# Fitting a nanobody to holo-[acyl-carrier-protein] synthase

The site on this gammaproteobacterial holo-[acyl-carrier-protein] synthase poses a problem of mixed chemistry. Its largely helical surface sets charged side chains beside histidines, small alanines and aromatic rings. A binder must cover the nonpolar parts while leaving the polar groups with partners or access to water.

Target sequence: MIVGTGIDLVQISRIEQVYEKRGERFASHVLHAAEFAEYEKSLYKGRLLAKRFAVKEAATKALGTGQARRVLLRHFYIQHDEHGKPLLMADGEADRLCKELGINSMHVSIADENEYAIASVILERSP

Starting nanobody, numbered sequentially like the target: DVQLQASGGGSVQAGGSLRLSCVASQNSVENYIMGWYRQVPGSQRERVALILYSVAVYAGSVEGRFTISRDNAKNSIYLQMNNLKPEDSAVYYCRAFSDDDYWGQGTQVTVSS

Modelled complex:
């Protein structure tokens, strides 16, 4: 059963401008500790952050704004399976809320173009 | 504001162990990324370990030998350093960061052959 859906569209240049101004302080707002090794290696840190921002905003919307008041972007993190498919993971308050709602599957799709990143999240409770 | 106090450094022979502590005061750091960095004179600080909630990550050079842990009731993190090597000698700094970024004063670790 689908518990929630969310979508977010992010202008990459806006995120790049914030990153130029604030640097790693902005990165720590968006990223979980598990994502820092990938971030440190990236040649396109602003684009990486824009994609992660879009995913985590979409995930928060999928949880619902009233339920997700304490959920922070860094409560989520992305891992990849052996084929490179992104897997959405939750920690902290996001994980607690997912367990409370019986969410046991999270699906994410991410696309980007020169100007924009878009992410879609579907949250499921499967028997 | 957050103030960080690191302690537990010292001198030890290779193969030995040390435990570093970092205590935060003035505000809770429960929602901060916490971690340990180290610096040898003339080099940039390098990440040793980070922790956020239930997930910890390590630099490849210390994985399997070092363990970061967190005690939110004491507003503290720890670094258990086992099987120490001379190349682990450095000043170790704790860090708490989120929207804000705080560093502790370092604690010296010296590992002799």
């Amino acid at each position: 059963m689908i518990v929630g859906t969310g979508i977010d569209l992010v202008q990459i240049s806006r995120i790049e401008q914030v990153y130029e101004k604030r640097g790693e302080r902005f990165a720590s707002h968006v990223l979980h500790a598990a994502e820092f090794a990938e971030y440190e290696k990236s040649l396109y840190k602003g684009r990486l952050l824009a994609k992660r921002f879009a995913v985590k905003e979409a995930a928060t919307k999928a949880l619902g704004t009233g339920q997700a008041r304490r959920v922070l972007l860094r409560h989520f993190y992305i891992q990849h399976d052996e084929h490179g498919k992104p897997l959405l993971m939750a920690d902290g308050e996001a994980d607690r809320l997912c367990k409370e709602l019986g969410i046991n599957s999270m699906h994410v799709s991410i696309a980007d173009e020169n100007e924009y990143a878009i992410a879609s999240v579907i949250l499921e409770r499967s028997p | 504001d957050v103030q960080l106090q690191a302690s537990g450094g010292g001198s030890v022979q290779a193969g030995g162990s040390l435990r570093l502590s970092c205590v935060a005061s003035q505000n809770s750091v429960e929602n901060y990324i916490m971690g340990w960095y180290r610096q040898v004179p003339g080099s940039q600080r390098e990440r040793v370990a980070l922790i956020l909630y239930s997930v910890a990550v390590y630099a490849g050079s210390v994985e399997g030998r070092f363990t970061i842990s967190r005690d939110n009731a004491k507003n503290s993190i720890y670094l258990q350093m086992n099987n120490l090597k001379p190349e682990d000698s450095a000043v170790y700094y704790c860090r708490a960061f989120s929207d804000d970024d705080y560093w502790g004063q370092g604690t010296q670790v010296t590992v002799s052959s």

All structures and binding changes here are computed, not measured. Each candidate is made from the best design so far, called the reference, and compared with it.

## Y53N

The binder's Tyr53, in CDR2, hydrogen-bonds to the target's His75 and rests against His75, Asp91 and Gly92. In the prediction, Y53N appears to compromise binding. The candidate has no reliable placement, but asparagine plausibly lacks the ring's reach and breadth.

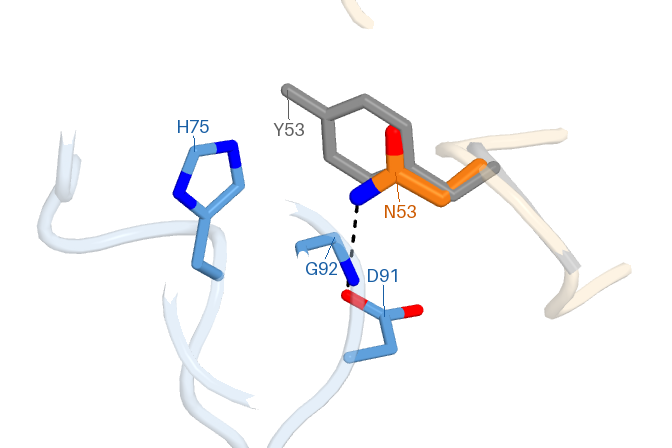
Y53N beside target His75, Asp91 and Gly92, with the old side chain gray, the new one orange and target residues blue. The close-ups each come from a single predicted structure, whose polar contacts are dashed; the discussion ignores those that don't recur across predictions.

## I33P

Ile33 in CDR1 lies against the target's Ser28 and Phe36. Here I33P lowers predicted binding. Its contacts are uncertain, though proline removes a backbone hydrogen-bond donor and may distort the base of the loop.

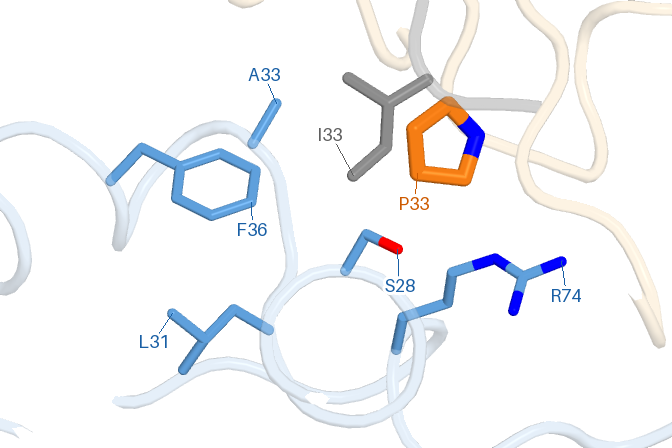
I33P near target Ser28, Phe36 and Arg74.

## V57I

Val57 in CDR2 meets the target's Ala34. Applied to this binder, V57I is expected to yield a looser complex. No dependable pose emerges, so crowding by the extra carbon is only a possibility.

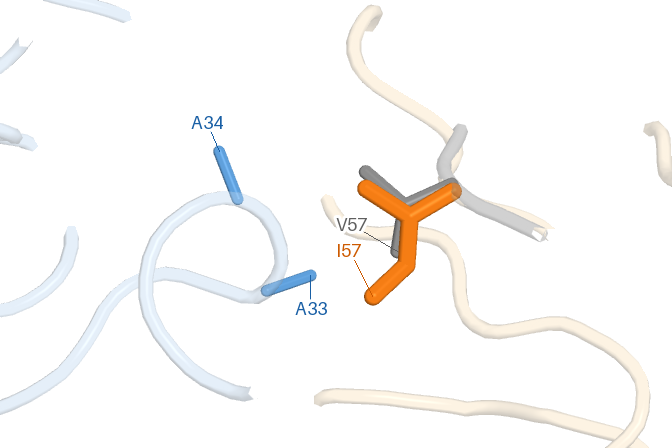
V57I beside target Ala33 and Ala34.

## D99E

Asp99 in CDR3 grazes the target's Arg25, Ser28, His29 and Arg74. As modelled, D99E appears neutral, and it is not kept. Glutamate only brushes Arg25 and Ser28, so the same charge on a longer arm seems to add little. Elsewhere, the binder's Asp101 now sits close to the target's similarly charged Glu24.

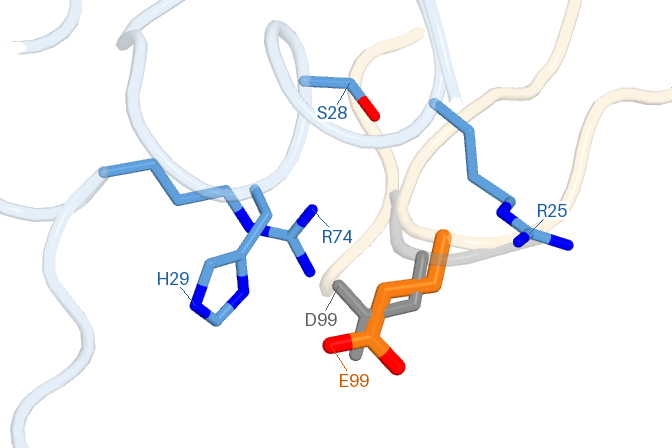
D99E with target Arg25, Ser28, His29 and Arg74.

## L50I, V57L and S98N

In CDR2, Leu50 contacts the target's Phe36 and Val57 its Ala34, while Ser98 in CDR3 makes a backbone hydrogen bond to its Ser28. Here the three substitutions lower computed binding. The model cannot place the candidate with confidence. Reshaping the nonpolar side chains may spoil their fit, but no single cause is isolated.

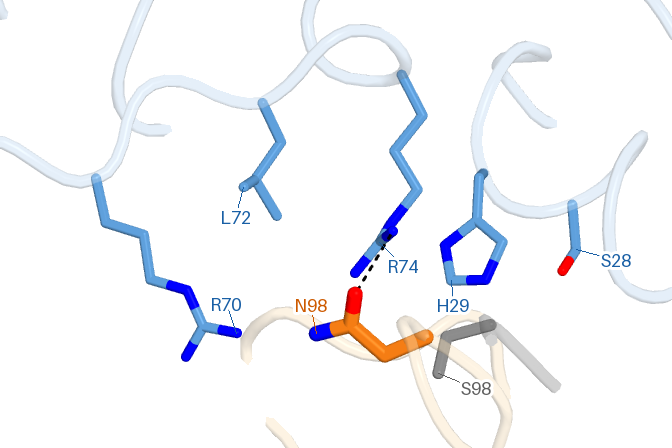
S98N near target Ser28, His29 and Arg74.

## L50W, Y53H and F97Y

The binder's Leu50 and Phe97 both touch the target's Phe36. Phe97, in CDR3, also meets target Ser28, while Tyr53 bonds to target His75. Together, L50W, Y53H and F97Y yield a looser predicted binder. Its pose is unresolved. Added bulk around Phe36 could be responsible, although this candidate cannot separate the effects.

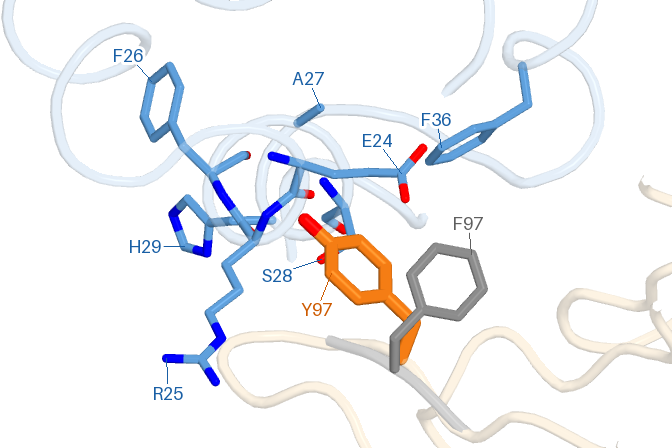
F97Y, laid onto the earlier design's pose, near target Ser28, His29 and Phe36.

## N31I

Asn31 in CDR1 makes only glancing contact with the target's Arg74. By the calculation, N31I appears to weaken binding. No trustworthy pose results, and so faint an original contact does not explain the loss.

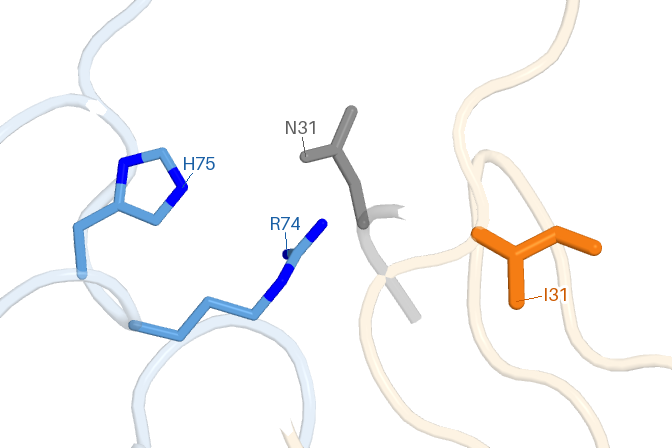
N31I beside target Arg74 and His75.

## Y53H

The binder's Tyr53, which lies on the target's His75, Asp91 and Gly92, now becomes histidine with no other change. Here Y53H keeps predicted binding steady, and the reference retains tyrosine. Histidine preserves the packing and the hydrogen bond to His75, while the binder's Asn31 gains contact with target Leu72. Set against Y53N, this suggests that the position needs a ring as well as a polar group.

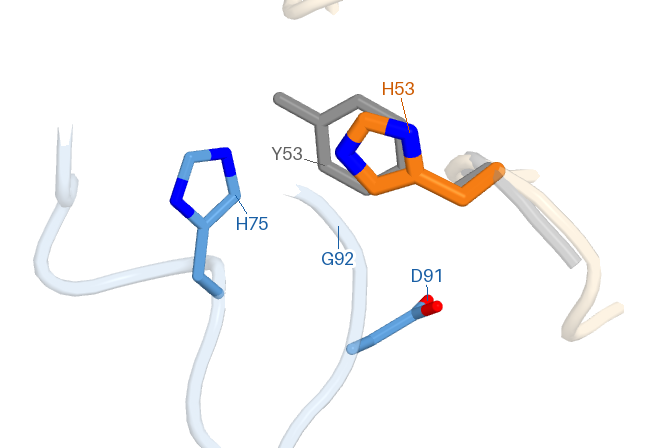
Y53H with target His75, Asp91 and Gly92.

## N31F, L50Q and V55T

The binder's Asn31 skims target Arg74, Leu50 meets target Phe36, and Val55 in CDR2 sits against target His32 and Tyr77. Applying N31F, L50Q and V55T yields a weaker binder in the model. The new contacts are unclear. Polar groups may suit positions 50 and 55 poorly, but N31F could also contribute.

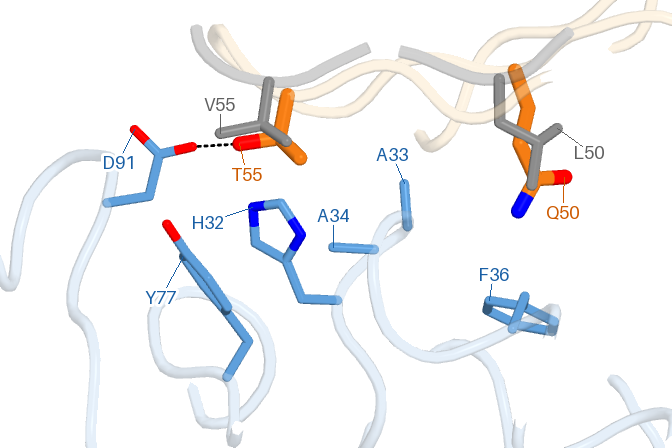
V55T and L50Q near target His32, Phe36 and Tyr77.

## D101F

Asp101 in CDR3 scarcely reaches the target's Arg25. In the prediction, D101F appears to boost binding greatly, and this candidate becomes the reference.

Phe101 lies against the target's Glu24, Arg25 and Ser28. Charged side chains have nonpolar stems that a ring can cover, and removing an acid near Glu24 may also help. The interface shifts as well: Ile33 trades target Phe36 for Arg74, Phe97 gains target His29, and Ser98 makes a backbone hydrogen bond to target Arg74. In CDR2, Ser54 loses its bond to target Asp91, and Val55 leaves target Tyr77.

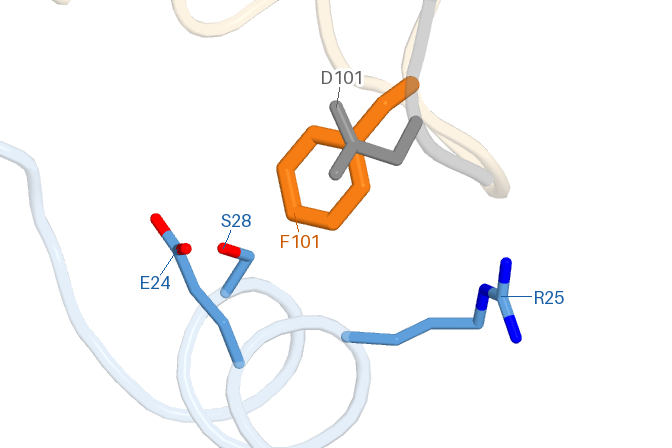
D101F beside target Glu24, Arg25 and Ser28.

## S98L

The binder's Ser98 now has its backbone hydrogen bond with the target's Arg74. Here S98L sharply lowers predicted binding. The candidate finds no convincing pose. Leucine can make the same backbone bonds as serine, so its bulk may be the difficulty in this setting.

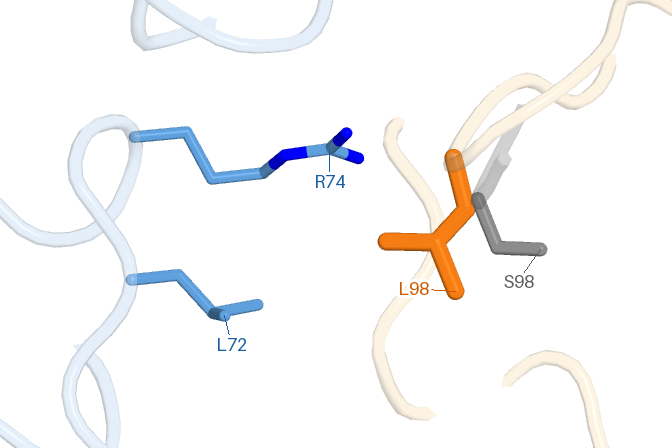
S98L near target Leu72 and Arg74.

## F101N

The binder's Phe101 covers the target's Glu24, Arg25 and Ser28. F101N, applied to this reference, yields a far looser predicted binder. Asparagine holds no stable contact, and the binder's Phe97 and Ser98 return to target Phe36 and Ser28, respectively. Since asparagine is also uncharged, the benefit of D101F probably owes more to the ring than to charge removal.

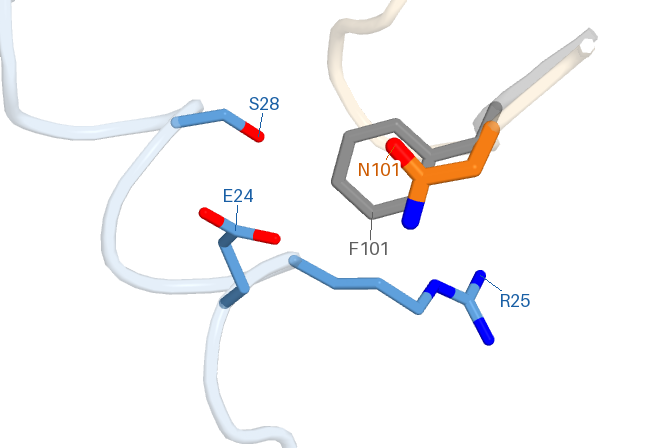
F101N with target Glu24, Arg25 and Ser28.

## I33H

In the reference, Ile33 leans on the target's Arg74. As computed, I33H appears to strengthen binding, and it is carried forward with D101F.

His33 fits against the target's Ser28, Ala33 and Phe36 and hydrogen-bonds to the backbone of its Leu31. Imidazole can both pack and satisfy a backbone polar group, which probably suits this mixed patch. The binder's Asn31 gains target Leu72 and a backbone bond to Arg74, and Leu50 gains target Ala33. In exchange, Ser98 loses its bond to Arg74, Phe97 leaves target His29, and Phe101 leaves target Ser28.

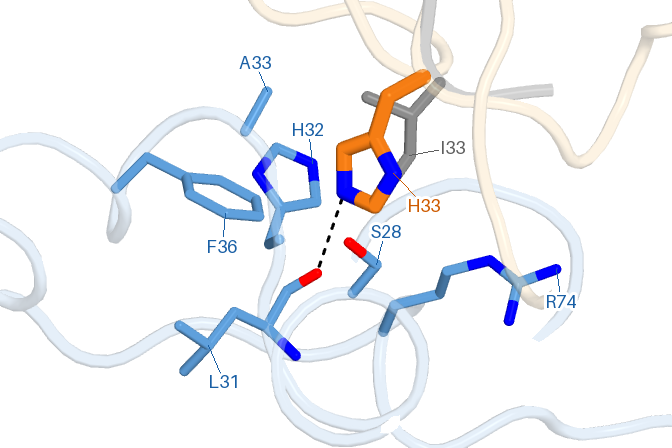
I33H among target Ser28, Leu31, Ala33 and Phe36.

## S98L with His33 in place

The binder's Ser98 now only brushes the target's Arg25, Ser28 and Arg74. Here S98L lowers modelled binding by a wide margin. Leu98 makes a backbone hydrogen bond to Arg74, but the binder's Asn31 loses its own bond to that residue and its contact with target Leu72. The exchange may be a poor one, though it hardly explains so large a drop.

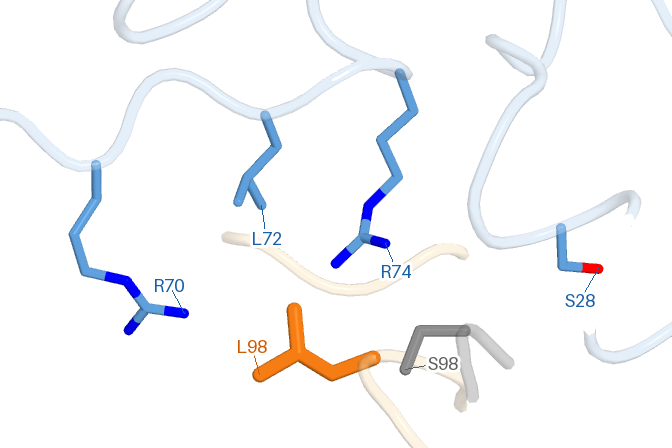
S98L near target Ser28, Leu72 and Arg74.

## S28I, L52D and S98L

The binder's own Ser28, in CDR1, has no lasting target contact. Leu52 in CDR2 touches target His32 and Arg74, and Ser98 grazes target Arg25, Ser28 and Arg74. Together, S28I, L52D and S98L yield a tighter predicted binder, and all three enter the reference.

Ile28 remains unengaged. Asp52 rests against the target's His32 and Ala33 and hydrogen-bonds to the Ala33 backbone near the start of a helix, where aspartate is often a good acceptor. Leu98 contacts target Ser28, His29 and Arg74, with a backbone bond to Ser28. The binder's His33 adds a bond to that serine's backbone and swaps target Ala33 for His32.

S98L alone was twice predicted to be very harmful, so its effect seems to depend on its companions. Replacing Leu52 may free room around Arg74, but no candidate tests that separately.

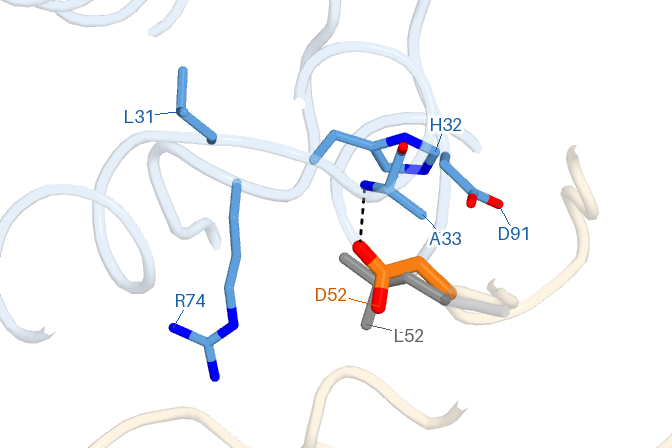
L52D near target His32, Ala33 and Arg74.

## L50V, V55S and F97L

The binder's Leu50 touches target Ala33 and Phe36, Val55 meets target His32, Tyr77 and Asp91, and Phe97 also rests on Phe36. By the calculation, L50V, V55S and F97L appear to compromise binding severely, and the reference stands. The pose is uncertain. All three side chains shrink, so lost packing is a likely cause, though it cannot be assigned to any one.

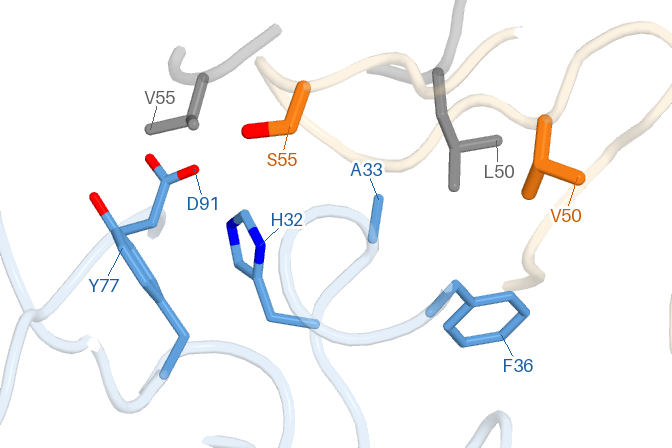
V55S and L50V near target His32, Phe36 and Tyr77.

## The resulting design

The best design carries S28I, I33H, L52D, S98L and D101F. It has a confidently modelled interface and is predicted to bind far better than the starting nanobody.

Final sequence: DVQLQASGGGSVQAGGSLRLSCVASQNIVENYHMGWYRQVPGSQRERVALIDYSVAVYAGSVEGRFTISRDNAKNSIYLQMNNLKPEDSAVYYCRAFLDDFYWGQGTQVTVSS

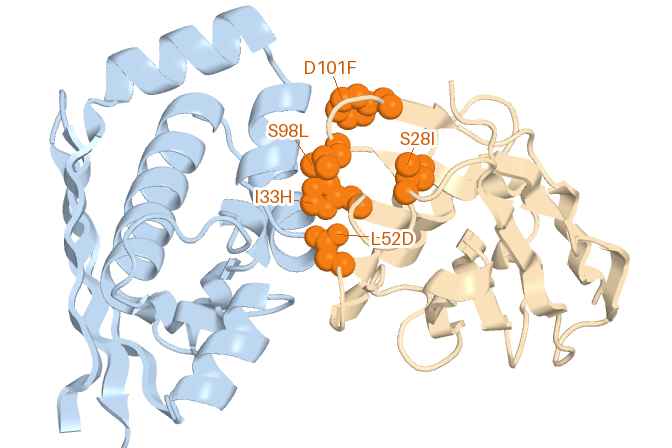
The whole final complex, with the target pale blue, the binder pale orange and side chains that differ from the start as orange spheres.

## What this target wants

The predictions most clearly favor phenylalanine at binder position 101, over the target's Glu24 and Arg25, and histidine at 33, where it packs and bonds to the target's backbone. Position 53 accepts a hydrogen-bonding ring, tyrosine or histidine, against target His75. The binder's Asp52 and Leu98 are supported only as a set with Ile28.

Around these, the favored design keeps nonpolar side chains: Leu50 and Phe97 on target Phe36, Val55 on target His32 and Tyr77, and Val57 on target Ala34. Its polar links include a salt bridge from framework Arg47 to target Glu40, and hydrogen bonds from Asn31 to target Arg74, Ser54 to target Asp91, and Asp99 to target Arg25 and His29.

The predictions disfavor small polar residues at 101, asparagine at 53, proline at 33, isoleucine at 31 or 57, leucine at 98 on its own, and shrinking positions 50, 55 and 97 together.